Reading a nanobody interface on a SinR family protein

A tryptophan in a surface loop is the landmark of this site on a SinR family protein from Micrococcales. A histidine lies two residues along, with lysines, a glutamate and a second tryptophan around them. Every structure and change in binding described here is predicted, and none is measured.

The target, possibly one domain of the protein: MSALLITYDLNRPSQDYEAVHKAIKGLGGAWLHPLESTWIVTTTHTRSSAYDVLKPTFDSSDYFFVVDITTSARQGWLKKTSWTWINENV

The starting nanobody: QVQLVESGGGSVQAGGSLRLSCAASGSISRFDALAWFRQAPGKGREGVAVISDKTYYADAVKGRFTISQDNAKNTLYLQMNSLKPEDTAMYYCAAEKYGAGWNPWNDEDDYDYWGQGTQVTVSS

Predicted starting complex, target first:
């Protein structure tokens, strides 16, 4: 299993991004949504195959970025339950 | 800010049914989890049902209660069948904006938005 960080800018006012959220949650592993536009997932997808799954859910005006963080150090200020998830799954 | 308002509470005899509704002032599809909690007189508040990417129920209500949501109406529901006197409580809806898909029973401290509650009373 790999861990991927996914982050995006949706260039549309106050819209329901249900398709983006469903696709992220559907990458097959555990998911964490710690920030408005940032997710961490565990998955058998590579960063490239996750990109292919996610790209159709974004409009041409949107930006998104996928990073494999499986072996990366991390630091931040998040809810306690977010850190519990990160420490157990990443 | 999202406001949550419960309705549908009332008094019923044991064995009866009620359907609770929780109307949101904004889109509920943004939330990672939606839940019903309850608080009986003299007791702490406890989780009843949670809907996120899966549904989860407290053991005491499994098979009798069903949580569901209607994103078009921005409403969360709790269908309560085969009601028992021990189901008597104030029922609250709650929403978690930033969640995780691995833990079905987050602490109540993880929920960001709360309704003011609706009373359910089940007489024997």
């Amino acid at each position: 299993m790999s861990a991927l960080l996914i982050t995006y800018d949706l260039n549309r006012p106050s819209q329901d991004y249900e398709a983006v959220h469903k696709a992220i949650k559907g990458l097959g592993g555990a998911w964490l949504h710690p920030l408005e536009s940032t997710w961490i997932v565990t998955t058998t997808h590579t960063r490239s195959s996750a990109y292919d799954v996610l790209k159709p859910t974004f409009d041409s005006s949107d930006y998104f970025f996928v990073v494999d963080i499986t072996t990366s150090a991390r630091q931040g200020w998040l809810k306690k339950t977010s850190w519990t998830w990160i420490n157990e799954n990443v | 800010q999202v406001q949550l308002v419960e309705s549908g509470g009332g008094s019923v005899q044991a064995g009866g049914s009620l359907r609770l509704s929780c109307a949101a002032s904004g889109s509920i599809s943004r939330f990672d989890a939606l839940a019903w909690f309850r608080q009986a007189p003299g007791k702490g508040r406890e989780g009843v049902a949670v809907i996120s990417d899966k549904t989860y129920y407290a053991d005491a209500v499994k098979g009798r209660f069903t949580i569901s949501q209607d994103n078009a109406k921005n409403t969360l529901y709790l269908q309560m069948n085969s009601l028992k006197p021990e189901d008597t409580a104030m029922y609250y809806c709650a929403a978690e904006k930033y969640g995780a898909g691995w833990n079905p029973w987050n602490d109540e401290d993880d929920y960001d938005y709360w309704g003011q509650g609706t009373q359910v009373t089940v007489s024997s």

Numbering runs sequentially along each chain, without an antibody scheme. Binder loops CDR1 and CDR2 meet that tryptophan, target W31, while CDR3 reaches from it to target K79 and W85. Substitutions are always in the binder, and each variant is compared with the parent sequence, the best design so far.

Take R30N+D32E+G99R+G101D. In CDR1, R30 grazes target S14, and D32 pairs with target K25 while lying against W31 and H33. In CDR3, G99 and G101 hydrogen-bond backbone to backbone with target H33 and W31. True or false: predicted binding changes very little.

Result: False; it deteriorates sharply, and no reliable pose emerges. Two closely paired backbones may leave little room for new side chains.

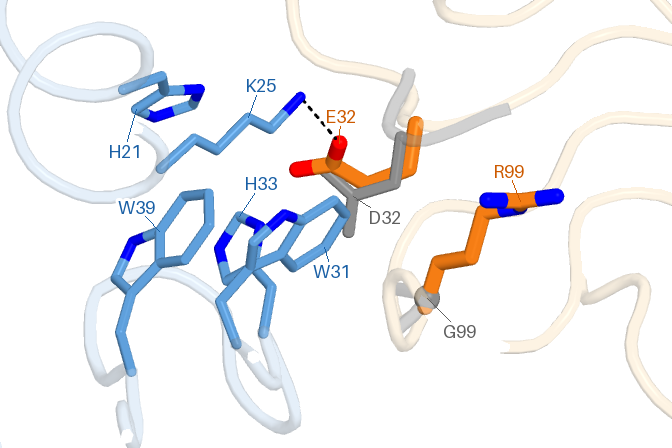
D32E and G99R near target K25, W31 and H33, with old side chains gray, new ones orange and target residues blue. Throughout, dashed lines are the polar contacts of just the one model drawn; a bond that most other predictions lack is treated as absent in the text.

R30Y+Y98H+G101V+W102D also reaches CDR3's aromatics. Y98 lies along target H33 through E36 and hydrogen-bonds to E36 and K79, while W102 rests on target W85. Does this undermine the parent's predicted binding?

Result: Yes, it does, and the pose becomes uncertain. Lost aromatic surface or crowding at position 101 could be responsible.

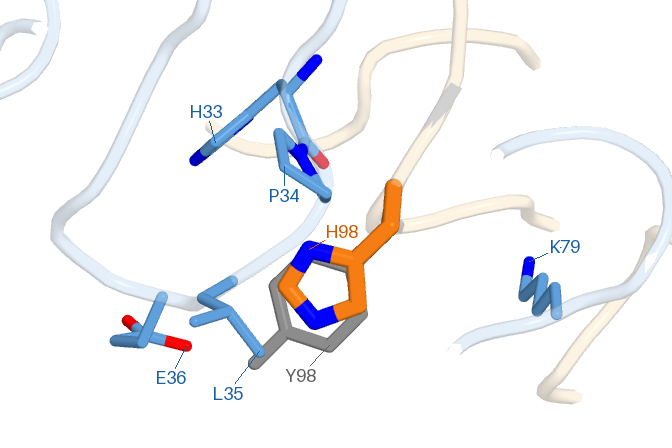
Y98H beside target H33, P34, L35, E36 and K79.

Y98K+G99I replaces the two CDR3 neighbors that meet target H33. Is this variant predicted to retain less affinity?

Result: Yes, far less, with no dependable pose. Lysine lacks a flat ring, and branched isoleucine may obstruct the backbone pairing.

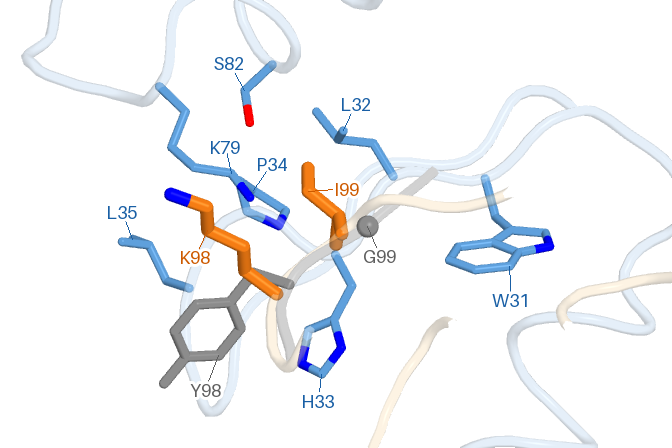
Y98K and G99I, superposed on the parent's pose, near target W31 through L35.

In S29N+A100V, CDR1's S29 skims target E18, and CDR3's A100 sits against target L32 and W85. True or false: modelled binding changes very little.

Result: True, and the parent stays. Both new residues keep the old contacts, so position 100 seems to have room for valine. Elsewhere, binder D112 gains a salt bridge to target K79, and binder D53 loses its packing on target W31.

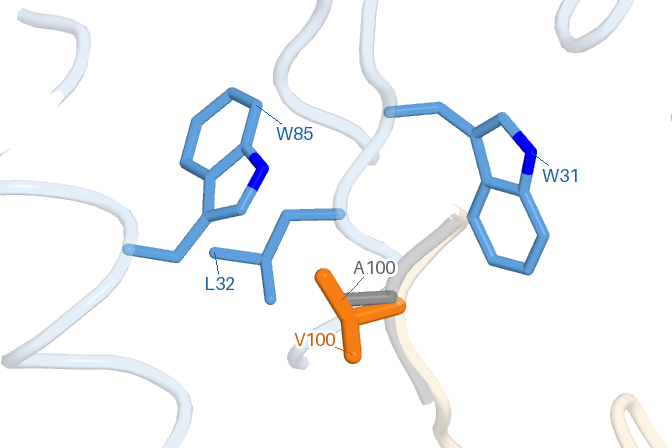
A100V beside target W31, L32 and W85.

D53S+E96I+Y98I+G101D revisits Y98 and G101 and removes two acids. CDR2's D53 hydrogen-bonds to target W31 and leans on it, and CDR3's E96 pairs with target K79. Is predicted binding undermined?

Result: Yes, and no pose can be trusted. Isoleucine cannot form a salt bridge, though any of the four substitutions may contribute.

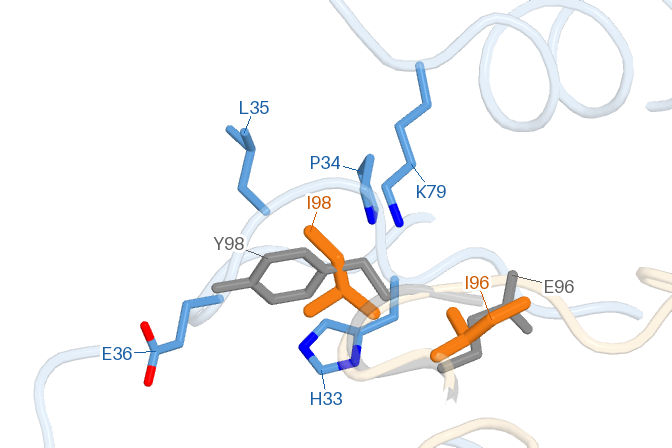
Y98I and E96I near target H33, E36 and K79.

D32E+E96Q alters the partners of target K25 and K79. Does such a conservative pair retain less predicted affinity?

Result: Yes, much less, and the pose is unresolved. Glutamate keeps the charge but adds length, while glutamine keeps the shape but loses the charge. Exact reach, charge or both appear to matter.

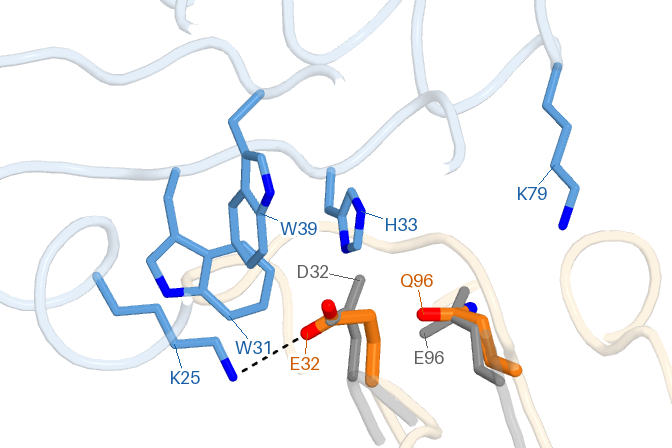
D32E and E96Q with target K25, W31, H33 and K79.

Y98S+G99R returns to the tyrosine and glycine along target H33. True or false: computed binding hardly changes.

Result: False; it falls steeply, leaving no convincing pose. Serine offers a hydroxyl without the ring, and arginine probably crowds the paired backbones.

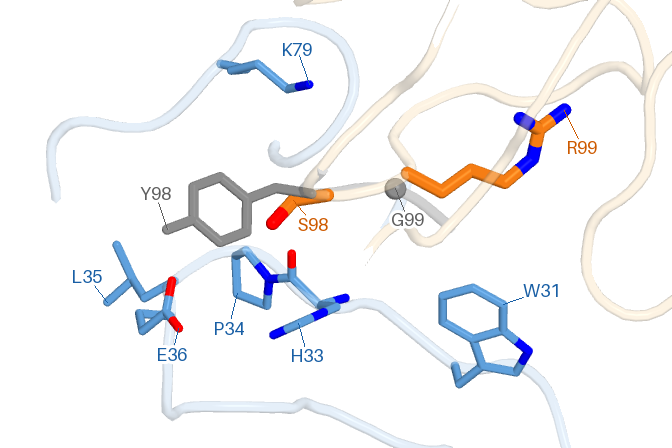
Y98S and G99R, superposed on the parent's pose, near target W31, H33 and E36.

K97R+W102G+P104G+N106D stays within CDR3. K97 pairs with target E36, W102 covers target W85, and the other two make no lasting contact. Does this undermine predicted binding?

Result: No, it keeps pace, and the parent is retained. R97 preserves the salt bridge, while positions 102, 104 and 106 stay clear of the target. Binder D112 gains a bridge to target K79, but binder D32 loses its bridge, Y98 its bond to target E36, and D110 its packing on target T81. W102 appears dispensable.

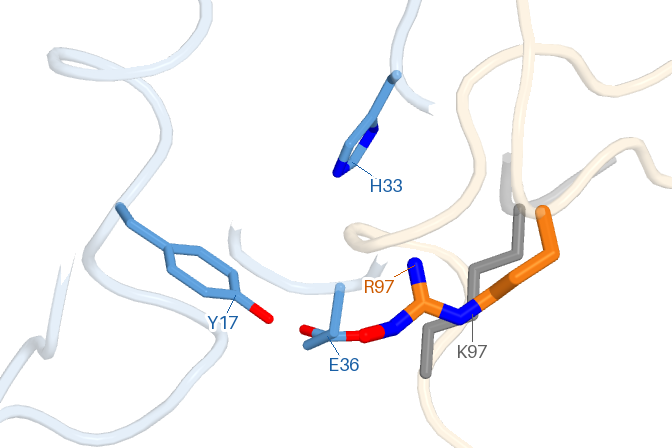
K97R beside target Y17, H33 and E36.

W102G+N103M removes the ring on target W85 and replaces an adjacent asparagine that has no regular contact. Is less affinity predicted?

Result: No, it holds more, and this becomes the parent sequence. M103 now lies on target W85, and G102 makes no steady contact. Flexible, nonpolar methionine suits a tryptophan face. Since the earlier W102G variant only kept pace, methionine is the likelier contributor, perhaps with glycine making room.

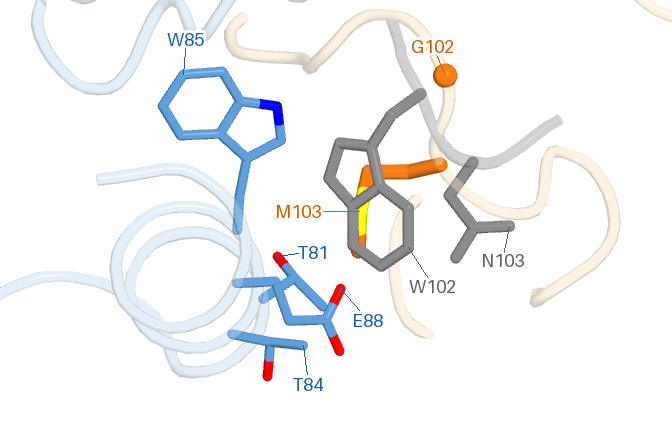
N103M and W102G near target T81, T84, W85 and E88.

R30F+G99N+G101D+D112F changes both backbone-pairing glycines. In this parent, R30 rests on target Y17 and pairs with E36, while CDR3's D112 brushes target K79. True or false: predicted binding changes very little.

Result: False; it deteriorates greatly, without a credible pose. Disrupted backbone pairing would fit the earlier variants, although two charged residues are also lost.

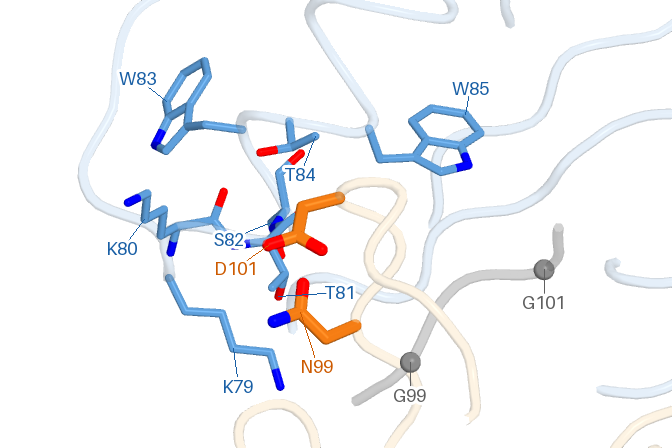
G99N and G101D, superposed on the parent's pose, with target K79 through W85.

D53A+D107L removes the aspartate bonded to target W31 and a CDR3 aspartate with no steady contact. Does it undermine modelled binding?

Result: Yes, it does. A53 only grazes target K25 and W31, and L107 finds no partner. The lost hydrogen bond and packing may explain the decline in this parent.

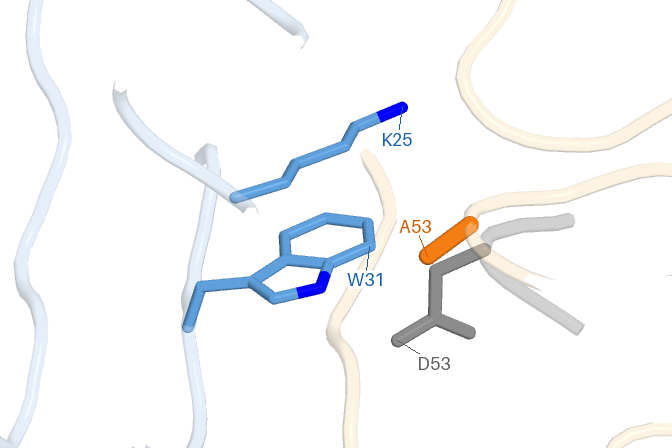
D53A beside target K25 and W31.

Y98N+G99D puts small polar residues in place of the pair that meets target H33. Does it retain less predicted affinity?

Result: Yes, far less, with no settled pose. Asparagine cannot cover what tyrosine covers, and even a short side chain may be too much at position 99.

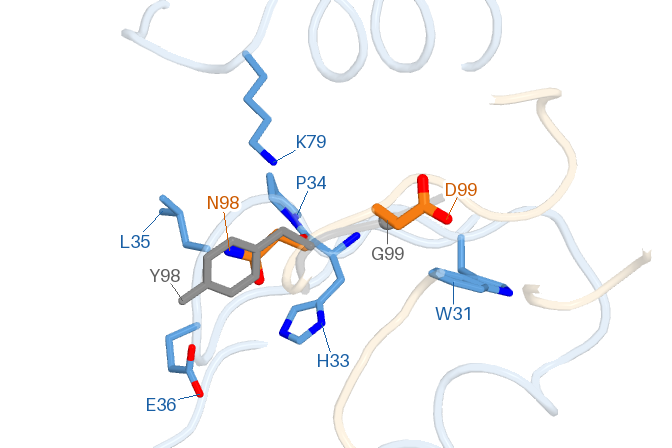
Y98N and G99D near target W31, H33, L35 and E36.

D32G+D53N+E96I+Y98L changes the acids facing target K25, W31 and K79, plus the tyrosine along H33. True or false: expected binding barely moves.

Result: False; it drops heavily, and the pose is indeterminate. G99 and G101 are intact, suggesting that they cannot hold the interface alone.

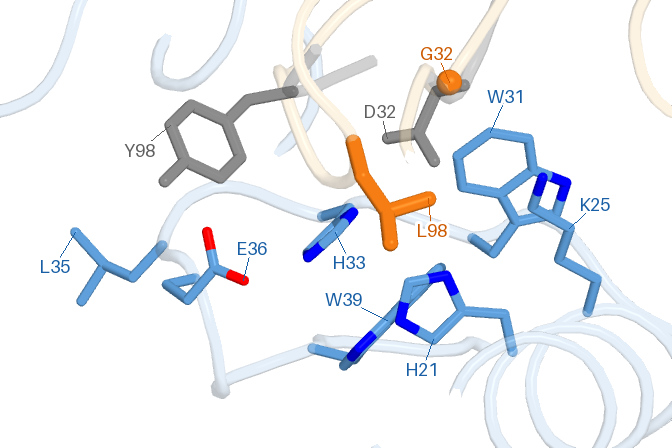
Y98L and D32G, superposed on the parent's pose, near target K25, W31, H33 and E36.

D32F+K97W puts aromatics in place of the partners of target K25 and E36. Does this undermine predicted binding?

Result: Yes, severely, and no firm pose is found. Rings cannot replace salt bridges, and position 32 may be too confined for phenylalanine.

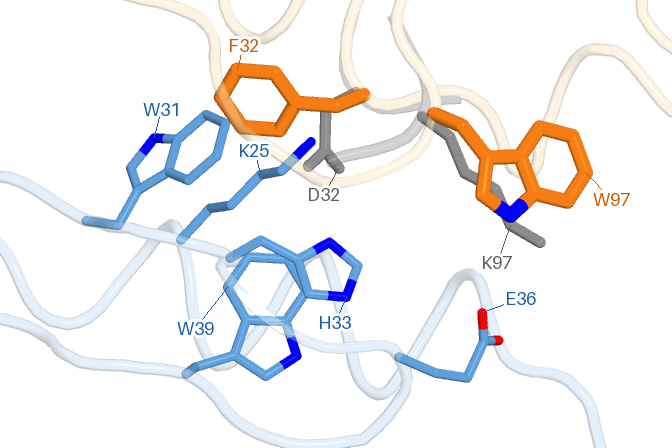
D32F and K97W, superposed on the parent's pose, near target K25, W31, H33 and E36.

P104G+D107S changes two CDR3 residues that make no consistent target contact. Is the variant predicted to retain less affinity?

Result: No, it holds more and becomes the parent sequence. G104 just reaches target T81, and S107 stays clear. Binder M103 adds packing on T81, and binder D110 hydrogen-bonds to target T81 and K79. Binder Y98 loses its backbone bond to K79, and A100 leaves target L32. Removing a rigid proline may let the loop resettle, though the serine's share is unknown.

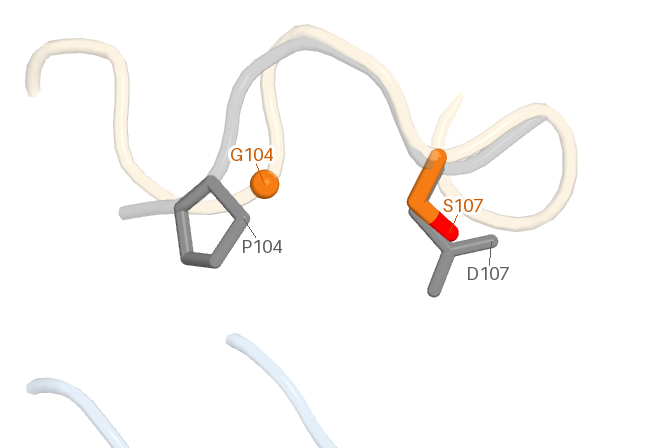
P104G and D107S, with the earlier binder superposed on the variant's pose and no target residue near enough to draw.

S52I+D53Y enlarges two CDR2 residues: S52 skims target W31, and D53 hydrogen-bonds to it. True or false: predicted binding changes very little.

Result: False; it deteriorates markedly, with no reliable pose. The space beside target W31 may be too tight for this added bulk.

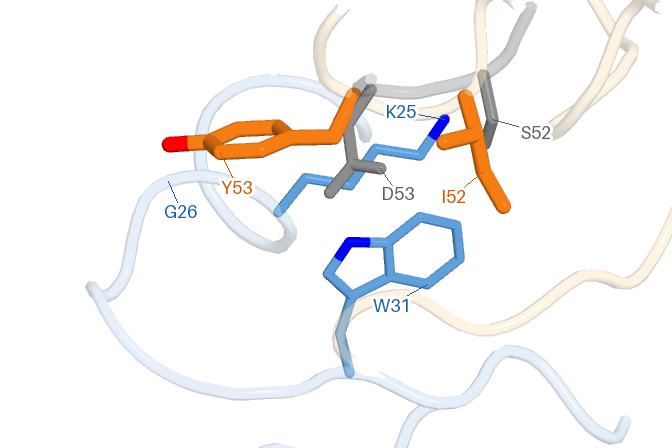
D53Y and S52I near target K25, G26 and W31.

Consider D53A+K97T+N106D+S107L. D53 still bonds to target W31, K97 now only brushes target H33 and E36, and the other two have no steady contact. Does this undermine predicted binding?

Result: No, it builds on it, and the variant is carried forward. A53 sits against target W31, T97 skims H33, L107 grazes T81, and D106 stays clear. Binder D110 loses packing on target T81, and D112 loses a bridge to target K79. These contacts do not explain the gain. A53 and L107 fared worse in an earlier parent, so their effect may depend on the surrounding sequence.

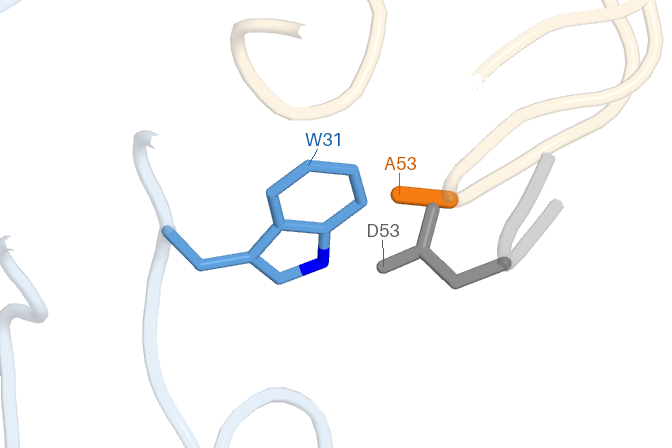
D53A beside target W31.

This variant is the best overall. It carries D53A+K97T+W102G+N103M+P104G+N106D+D107L relative to the start and is predicted to bind far better, with moderate confidence in the modelled interface.

The final sequence: QVQLVESGGGSVQAGGSLRLSCAASGSISRFDALAWFRQAPGKGREGVAVISAKTYYADAVKGRFTISQDNAKNTLYLQMNSLKPEDTAMYYCAAETYGAGGMGWDLEDDYDYWGQGTQVTVSS

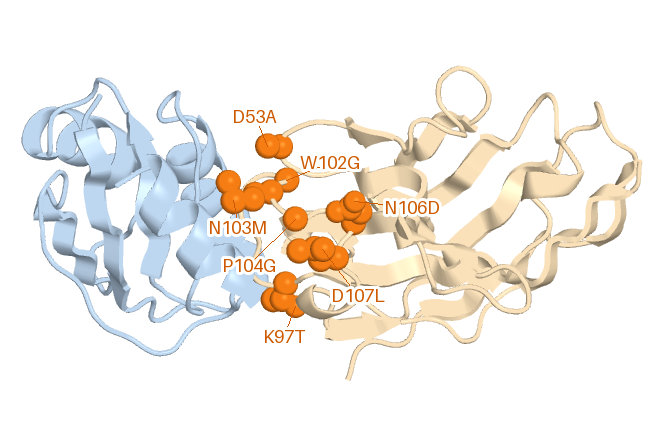
The final complex, with the target pale blue, the binder pale orange and side chains that differ from the start as orange spheres.

What does this target want from a binder? The predictions favor glycines at binder positions 99 and 101, pairing with the backbone of target H33 and W31. They favor a short acid, D32, facing target K25, a glutamate at 96 facing target K79, and tyrosine at 98 against target H33 and E36. Every variant altering one of these five fares worse, although none changes one alone.

Around that core, the predictions favor a small nonpolar residue at 100 against target W85, and methionine at 103, flanked by glycines, across target T81, T84 and W85. Binder D110 adds hydrogen bonds to target K79 and T81. Position 53 can be aspartate or, in the final context, alanine, and position 97 need not stay charged. They argue against side chains at 99 or 101, added bulk at 32 or the 52 and 53 pair, and leaving either target lysine without its acidic partner.